Biochemist: The target is a metal-dependent transcriptional regulator from Thermoprotei, possibly just one domain of it.

Target sequence: MILRLTKRYLEYLVAVHAEEYEGIARLYRIAERLGVKLPSARKTLKELETLGLVLRFPGRGYKLTRAGKEVYRKFIWKHRILETYLCRFLNFSPEEACECASHFDAYIPEEVIGRMCELMGHPPSCPHGYEIPHVDHGGEEE

Starting minibinder: DEDEIRELEREFRAELRRILERGGRGARQAAMSLAGEFLRRLDQQAEQELERATRRERRRIIREYADAAFNLILIFLILFALFRRRRRRN

Predicted starting complex, target first:
């Protein structure tokens, strides 16, 4: 399904990034992190390879492409900005904000997240203390 | 289909409002669970329409359902903001 597939793809990019030990994320570690079976992970990673978001190294594993890293950073930015917004303006706890943001993050337009980011003065970290990677916003939003 | 999307949005708004009016310690978790459920329902409807769609129709259907998903998120944020203000007055 398109909307669920988009969220699933983004979760895989996060997993590949997190499991890149010495630059290569192994299939079994990606599958274990995501709680999915190896055939399912292999299929999704092949789809991501076709989209140009991951590179496969036969017999070794996977790595994010430059495009894959850009998509990953934008997704993490959206998630963490949304968490911060929920905590600051809607009085969510950090844990509740993370759960809520996980439902919404793949679906919120980048422009809306950008407005939230500006409203909050480009917060450097999320409620859990993790760095918020900021996308370049050099004037395209006018 | 547009009529089904509007009905789903209306249903979501009504159910979310009831949760927030009732309030309580579990209201926030119930609201988040409701949002997740309705986003999943949108995903299912989109999948069904895309299975029957021509290539020309697919982009329109994707946009329509993406807009619907965002509308659910807006409803969630707006209602939470409104009920947060009410709680402060009480």
């Amino acid at each position: 399904m398109i909307l669920r597939l988009t969220k699933r793809y983004l979760e895989y990019l996060v997993a590949v990034h997190a499991e890149e030990y010495e630059g290569i994320a192994r299939l079994y570690r990606i599958a274990e992190r995501l709680g999915v079976k190896l055939p399912s992970a292999r299929k999704t990673l092949k789809e991501l390879e076709t989209l140009g978001l991951v590179l496969r190294f036969p017999g070794r594993g996977y790595k994010l492409t430059r495009a894959g890293k850009e998509v990953y950073r934008k997704f993490i930015w959206k998630h963490r900005i949304l968490e911060t917004y929920l905590c600051r303006f809607l009085n969510f706890s950090p844990e509740e904000a993370c759960e809520c943001a996980s439902h919404f993050d793949a679906y919120i337009p980048e422009e809306v997240i950008g407005r939230m980011c500006e409203l909050m003065g480009h917060p450097p970290s999320c409620p859990h203390g993790y760095e918020i990677p900021h996308v370049d916003h050099g004037g395209e939003e006018e | 289909d547009e009529d089904e999307i509007r009905e789903l949005e209306r249903e979501f708004r009504a159910e979310l409002r009831r949760i927030l009016e009732r309030g309580g310690r579990g209201a926030r978790q119930a609201a988040m669970s409701l949002a997740g459920e309705f986003l999943r329902r949108l995903d299912q409807q989109a999948e069904q329409e895309l299975e029957r769609a021509t290539r020309r129709e697919r982009r329109r259907i994707i946009r329509e359902y993406a807009d619907a998903a965002f509308n659910l998120i807006l409803i969630f944020l707006i209602l939470f903001a409104l009920f947060r203000r009410r709680r402060r007055r009480n």

Structural biologist: However plausible they seem, all the structures and binding effects here are computed, not measured.

Biochemist: The first candidate is Arg28Lys, in the binder's second helix. Arg28 hydrogen-bonds to the target's backbone at Leu90 and Asn91, rests on Phe92 and forms a salt bridge with Glu96. What's the predicted binding outcome?

Structural biologist: An improvement, so this becomes the template, the design that further edits build on. Lysine keeps the Asn91 bond and the salt bridge but gives up Leu90. Its smaller charged tip may fit better beside Glu96.

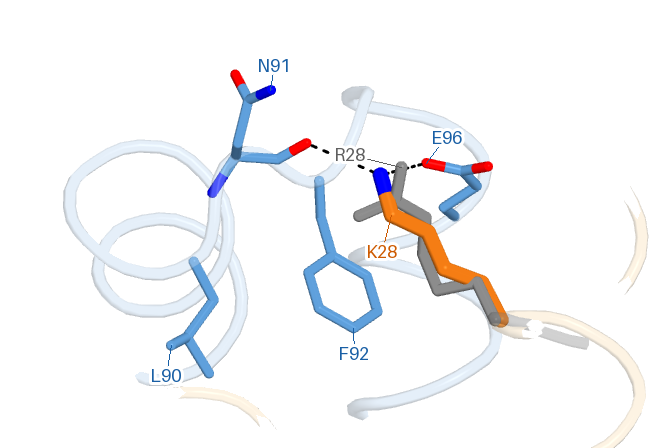
Arg28Lys beside target Leu90, Asn91, Phe92 and Glu96, with the old side chain gray, the new one orange and target residues blue. These views use one predicted model apiece and draw its polar contacts as dashes; some don't hold up in repeat predictions, and the text doesn't count them.

Biochemist: Farther along that helix, Asp43 lies against the target's Leu3 and Arg4 and hydrogen-bonds to the Arg4 backbone. Is Asp43Ile predicted to bind more or less avidly than the template?

Structural biologist: Far less avidly, with no reliable binding arrangement emerging. Isoleucine's side chain cannot accept a hydrogen bond, so a polar anchor is probably lost.

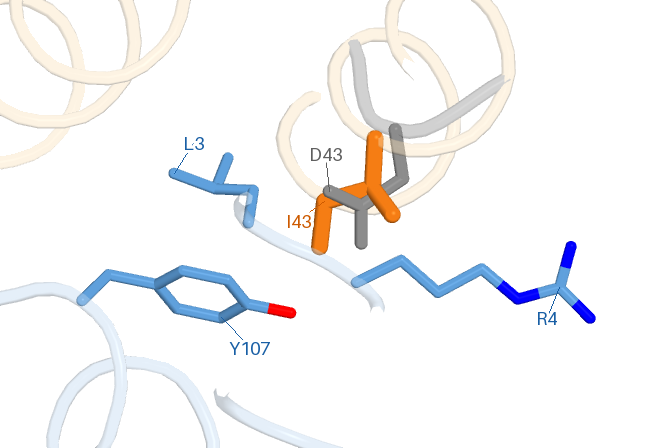
Asp43Ile laid onto the template's pose, near target Leu3, Arg4 and Tyr107.

Biochemist: Asp43Met+Leu50Met+Ile62Pro changes that aspartate along with Leu50, which touches the target's Ile2, and third-helix Ile62, which touches its Met1. Predicted gain, loss or no change?

Structural biologist: A large loss, with no dependable placement on the target. Methionine removes the acidic group and proline could disrupt the helix, but their effects can't be separated.

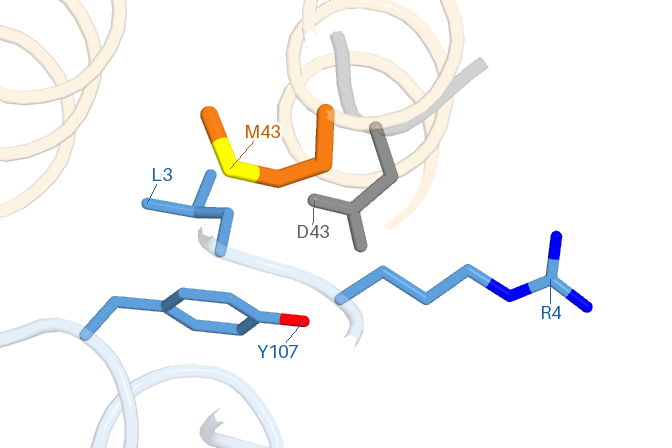
Asp43Met laid onto the template's pose, near target Leu3, Arg4 and Tyr107.

Biochemist: What's the computed outcome of Ile62Arg alone, replacing the side chain that meets the target's Met1?

Structural biologist: A large reduction, and the complex becomes uncertain. A long, charged residue may be hard to accommodate beside the target's hydrophobic Met1 and Ile2.

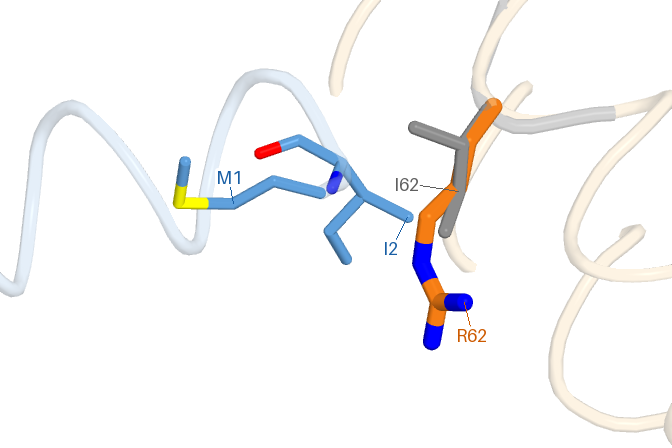
Ile62Arg laid onto the template's pose, near target Met1 and Ile2.

Biochemist: In the template, Glu47 has no consistent partner, Ile73 sits against the target's Phe104, Tyr107 and Ile108, and Leu77 grazes its Leu86, Leu90 and Met116. Should Glu47Ala+Ile73Met+Leu77Ile bind more or less avidly?

Structural biologist: Much less avidly, by prediction. Ala47 brushes Arg4, Ile77 settles on Leu90 and the binder's Met32 reaches His103, but Met73 loses Tyr107. The binder's Lys28 also drops its Asn91 bond, and its Phe76 leaves Phe92. That suggests a shifted interface, though no single edit can be blamed.

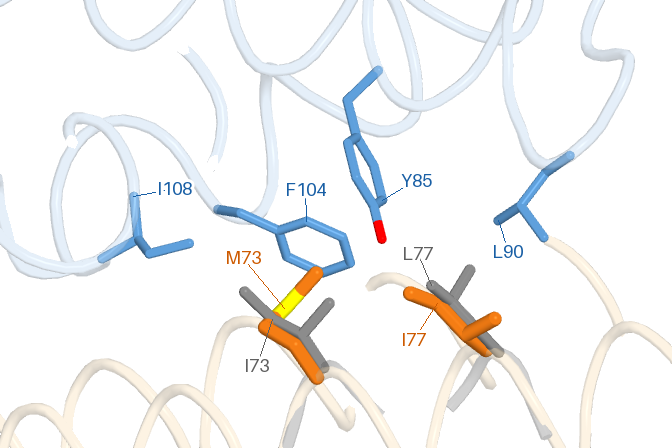
Ile73Met+Leu77Ile near target Tyr85, Leu90, Phe104 and Ile108, with the old binder laid onto the new pose.

Biochemist: Ile62Val shortens the side chain next to the target's Met1. Gain, loss or no change in the prediction?

Structural biologist: Essentially no change, so the template stays. Valine makes no lasting contact with the target, which suggests that touching Met1 matters less than keeping a compact, nonpolar residue here.

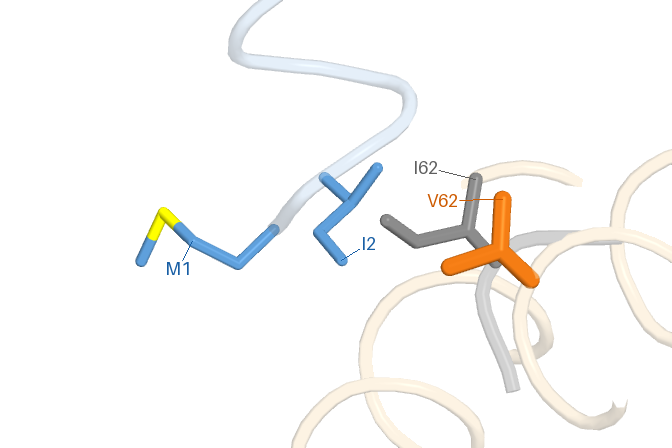
Ile62Val near target Met1 and Ile2.

Biochemist: Back on the second helix, Met32 leans on the target's Glu99 and Cys100. What's the expected outcome of Met32Ile?

Structural biologist: An improvement, and the new template carries Lys28 and Ile32. Isoleucine keeps those neighbors and adds Phe92 and Glu96. Its branched, less flexible side chain probably fills this patch more snugly.

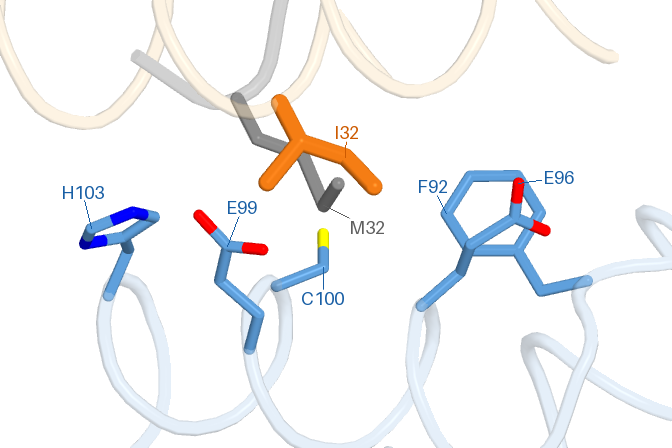
Met32Ile among target Phe92, Glu96, Glu99, Cys100 and His103.

Biochemist: The binder's Gln29 hydrogen-bonds to the target's Glu99, Ile62 now meets Ile2, and Phe70 covers Ile108, Pro109 and Val112. Is Gln29Asn+Ile62Trp+Phe70Val modelled as binding more or less avidly?

Structural biologist: Far less avidly, without a trustworthy docked structure. Asparagine might fall short of Glu99, tryptophan might crowd the target's N-terminus, and valine might leave a hydrophobic gap. Any of these could contribute.

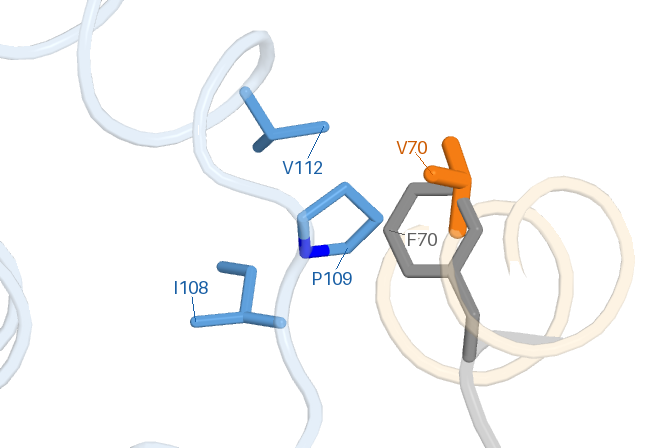
Phe70Val near target Ile108, Pro109 and Val112.

Biochemist: Consider Leu39Phe+Arg58Lys+Ile73Thr. Leu39 contacts the target's His103, Phe104 and Tyr107, Arg58 has no regular partner, and Ile73 meets Phe104, Tyr107 and Ile108. Computed gain, loss or no change?

Structural biologist: A large loss. Phe39 gives up His103, Thr73 gives up Tyr107, and Lys58 stays unengaged. The binder's Phe70 also slips off Ile108. Changing size and polarity together may spoil the fit around the target's aromatic rings.

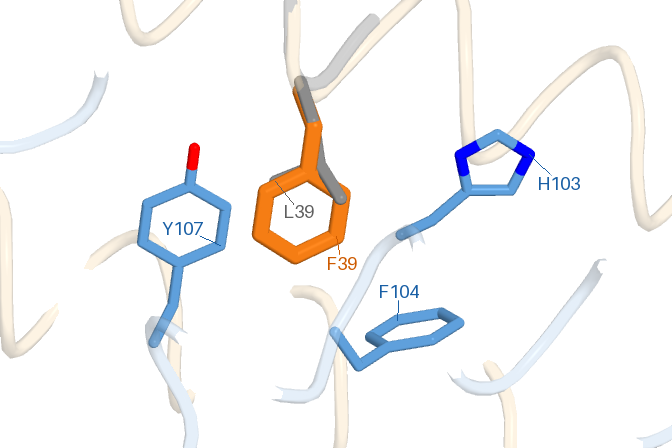
Leu39Phe near target His103, Phe104 and Tyr107.

Biochemist: What's the predicted outcome of Ile73Thr by itself, at that same Phe104, Tyr107 and Ile108 patch?

Structural biologist: A reduction, though milder than the triple's, so the other edits apparently added to the damage. Threonine keeps Phe104 and Ile108 but misses Tyr107, as methionine did. Isoleucine's shape and nonpolar surface seem suited to spanning the patch.

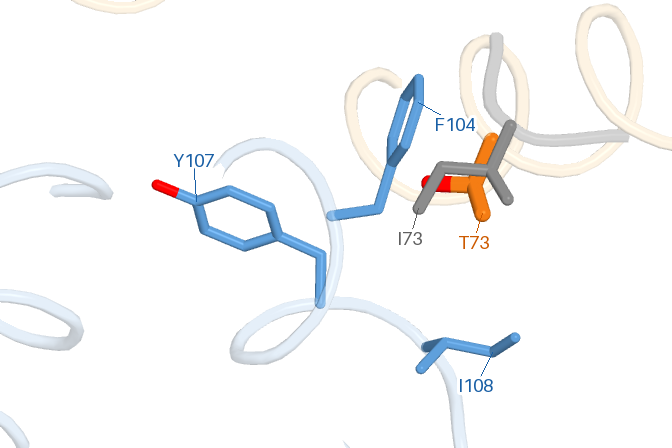
Ile73Thr near target Phe104, Tyr107 and Ile108.

Biochemist: Arg63, on the third helix, makes no persistent target contact. Would you expect Arg63Gln to bind more or less avidly?

Structural biologist: About equally avidly in the prediction. Glutamine finds no partner either, so this charge appears unimportant to the interface.

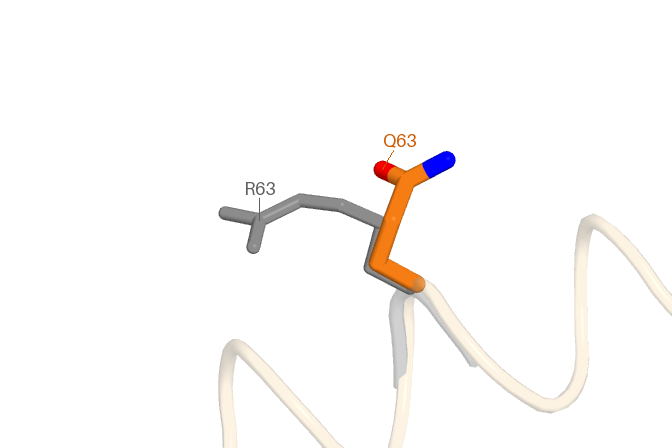
Arg63Gln, with no target residue close enough to be drawn.

Biochemist: One turn along, Ala66 just grazes the target's Leu3. Predicted gain, loss or no change from Ala66Gln?

Structural biologist: No real change, and the template keeps alanine. Glutamine also only skims Leu3, so there seems to be room for it but little to grip.

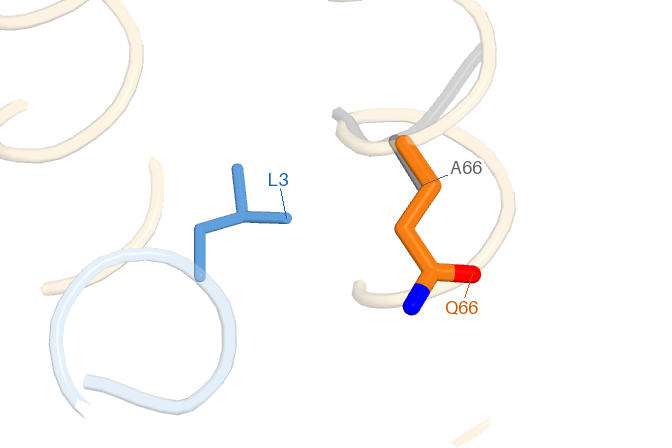
Ala66Gln near target Leu3.

Biochemist: In the template, Lys28 engages the target's Asn91, Phe92 and Glu96. Asp43 touches Leu3 and holds Arg4 through its backbone bond and a salt bridge, while Phe70 covers Ile108, Pro109 and Val112. What's the modelled outcome of Lys28Glu+Asp43Arg+Phe70Tyr?

Structural biologist: A large reduction, with no credible bound position. The reversals would put an acid beside Glu96 and a base beside Arg4, so repulsion is a likely cause. Tyrosine's share is unknown.

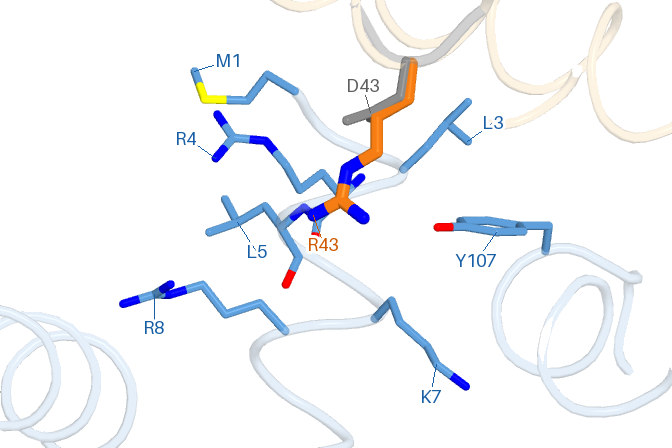
Asp43Arg laid onto the template's pose, near target Met1, Leu3, Arg4, Leu5, Lys7, Arg8 and Tyr107.

Biochemist: Asp43Glu lengthens the acid that pairs with the target's Arg4. Is it predicted to bind more or less avidly?

Structural biologist: About equally avidly, so aspartate stays. Glutamate still touches Leu3 and Arg4, but trades the backbone bond and salt bridge for contact and a hydrogen bond with Tyr107. Since every candidate without an acid here fared badly, the site seems to favor a carboxylate while allowing different partners.

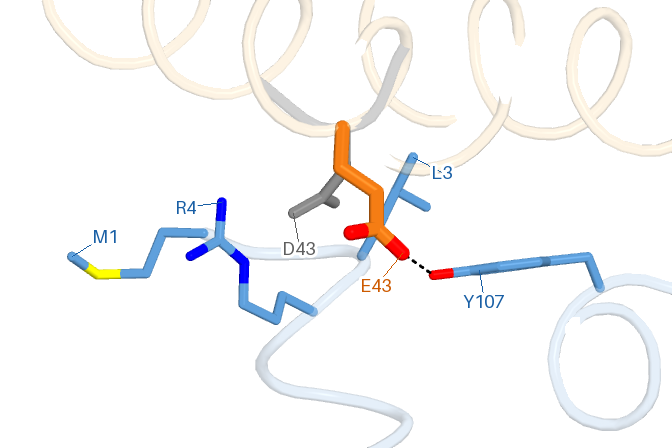
Asp43Glu near target Met1, Leu3, Arg4 and Tyr107.

Biochemist: Take Leu39Ile+Ala66Gln+Phe80Met. Leu39 lies on the target's His103, Phe104 and Tyr107, Ala66 brushes Leu3, and third-helix Phe80 rests on Leu90 and Phe92. Expected gain, loss or no change?

Structural biologist: A gain, and all three edits enter the template. Ile39 keeps Phe104 and Tyr107 but leaves His103, Gln66 skims Ile2 and Leu3, and Met80 retains Leu90 and Phe92. The binder's Phe70 loses Ile108. Ala66Gln was neutral alone, which points toward position 39, position 80 or the combination, but the contacts don't explain the gain.

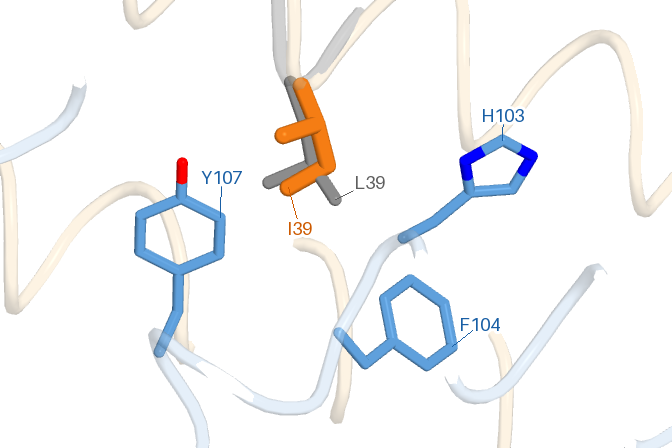
Leu39Ile near target His103, Phe104 and Tyr107.

Biochemist: The binder's Ile32 nestles among the target's Phe92, Glu96, Glu99 and Cys100. What's the predicted outcome of swapping in its isomer, Ile32Leu?

Structural biologist: A large reduction. Leucine keeps the same neighbors and even adds a backbone hydrogen bond to His103, so the contacts offer no explanation. Since isoleucine also outperforms methionine, branching close to the backbone may be what matters.

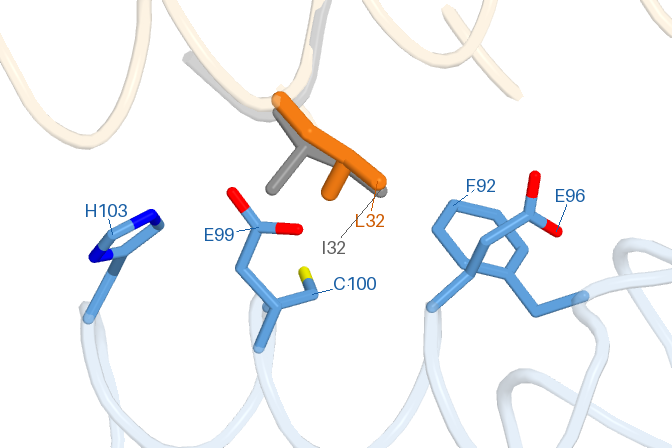
Ile32Leu among target Phe92, Glu96, Glu99, Cys100 and His103.

Biochemist: Which design comes out best overall?

Structural biologist: The template carrying Arg28Lys+Met32Ile+Leu39Ile+Ala66Gln+Phe80Met. It is predicted to bind far better than the start, and its interface is modelled with confidence.

Final sequence: DEDEIRELEREFRAELRRILERGGRGAKQAAISLAGEFIRRLDQQAEQELERATRRERRRIIREYQDAAFNLILIFLILMALFRRRRRRN

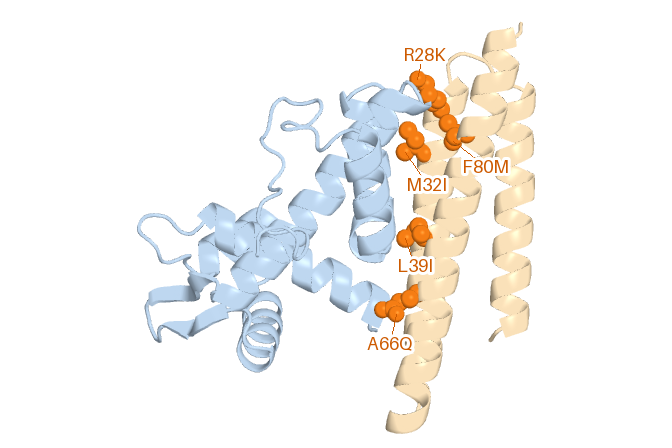
The whole final complex, with the target pale blue, the binder pale orange and the side chains that differ from the start as orange spheres.

Biochemist: So what does this target want from a binder?

Structural biologist: The predictions favor a hydrophobic center with polar anchors at either end. The binder's Ala35, Ile39, Ala69, Ile73 and Phe76 gather around the target's Phe104 and Tyr107. Beside them, Phe70 covers the target's Pro109 and Val112, and Met80 covers its Leu90 and Phe92. Isoleucine is preferred at binder positions 32 and 73, while the support for Ile39 and Met80 comes only from a combined change.

At one end, the predictions favor lysine at binder position 28, facing the target's Glu96 and Asn91 backbone. Nearby, the binder's Gln29 bonds to Glu99 and its Arg84 to the Phe89 backbone, though neither is varied alone. At the other end, they favor aspartate or glutamate at position 43, next to the target's Arg4, and a compact nonpolar residue at 62. Positions 63 and 66 tolerate glutamine.

They argue against a hydrophobic residue at 43, arginine at 62, threonine at 73 and leucine at 32, and probably against reversing either anchor's charge. Extra contacts alone don't guarantee better predicted binding, because even isomers with the same neighbors can fare very differently.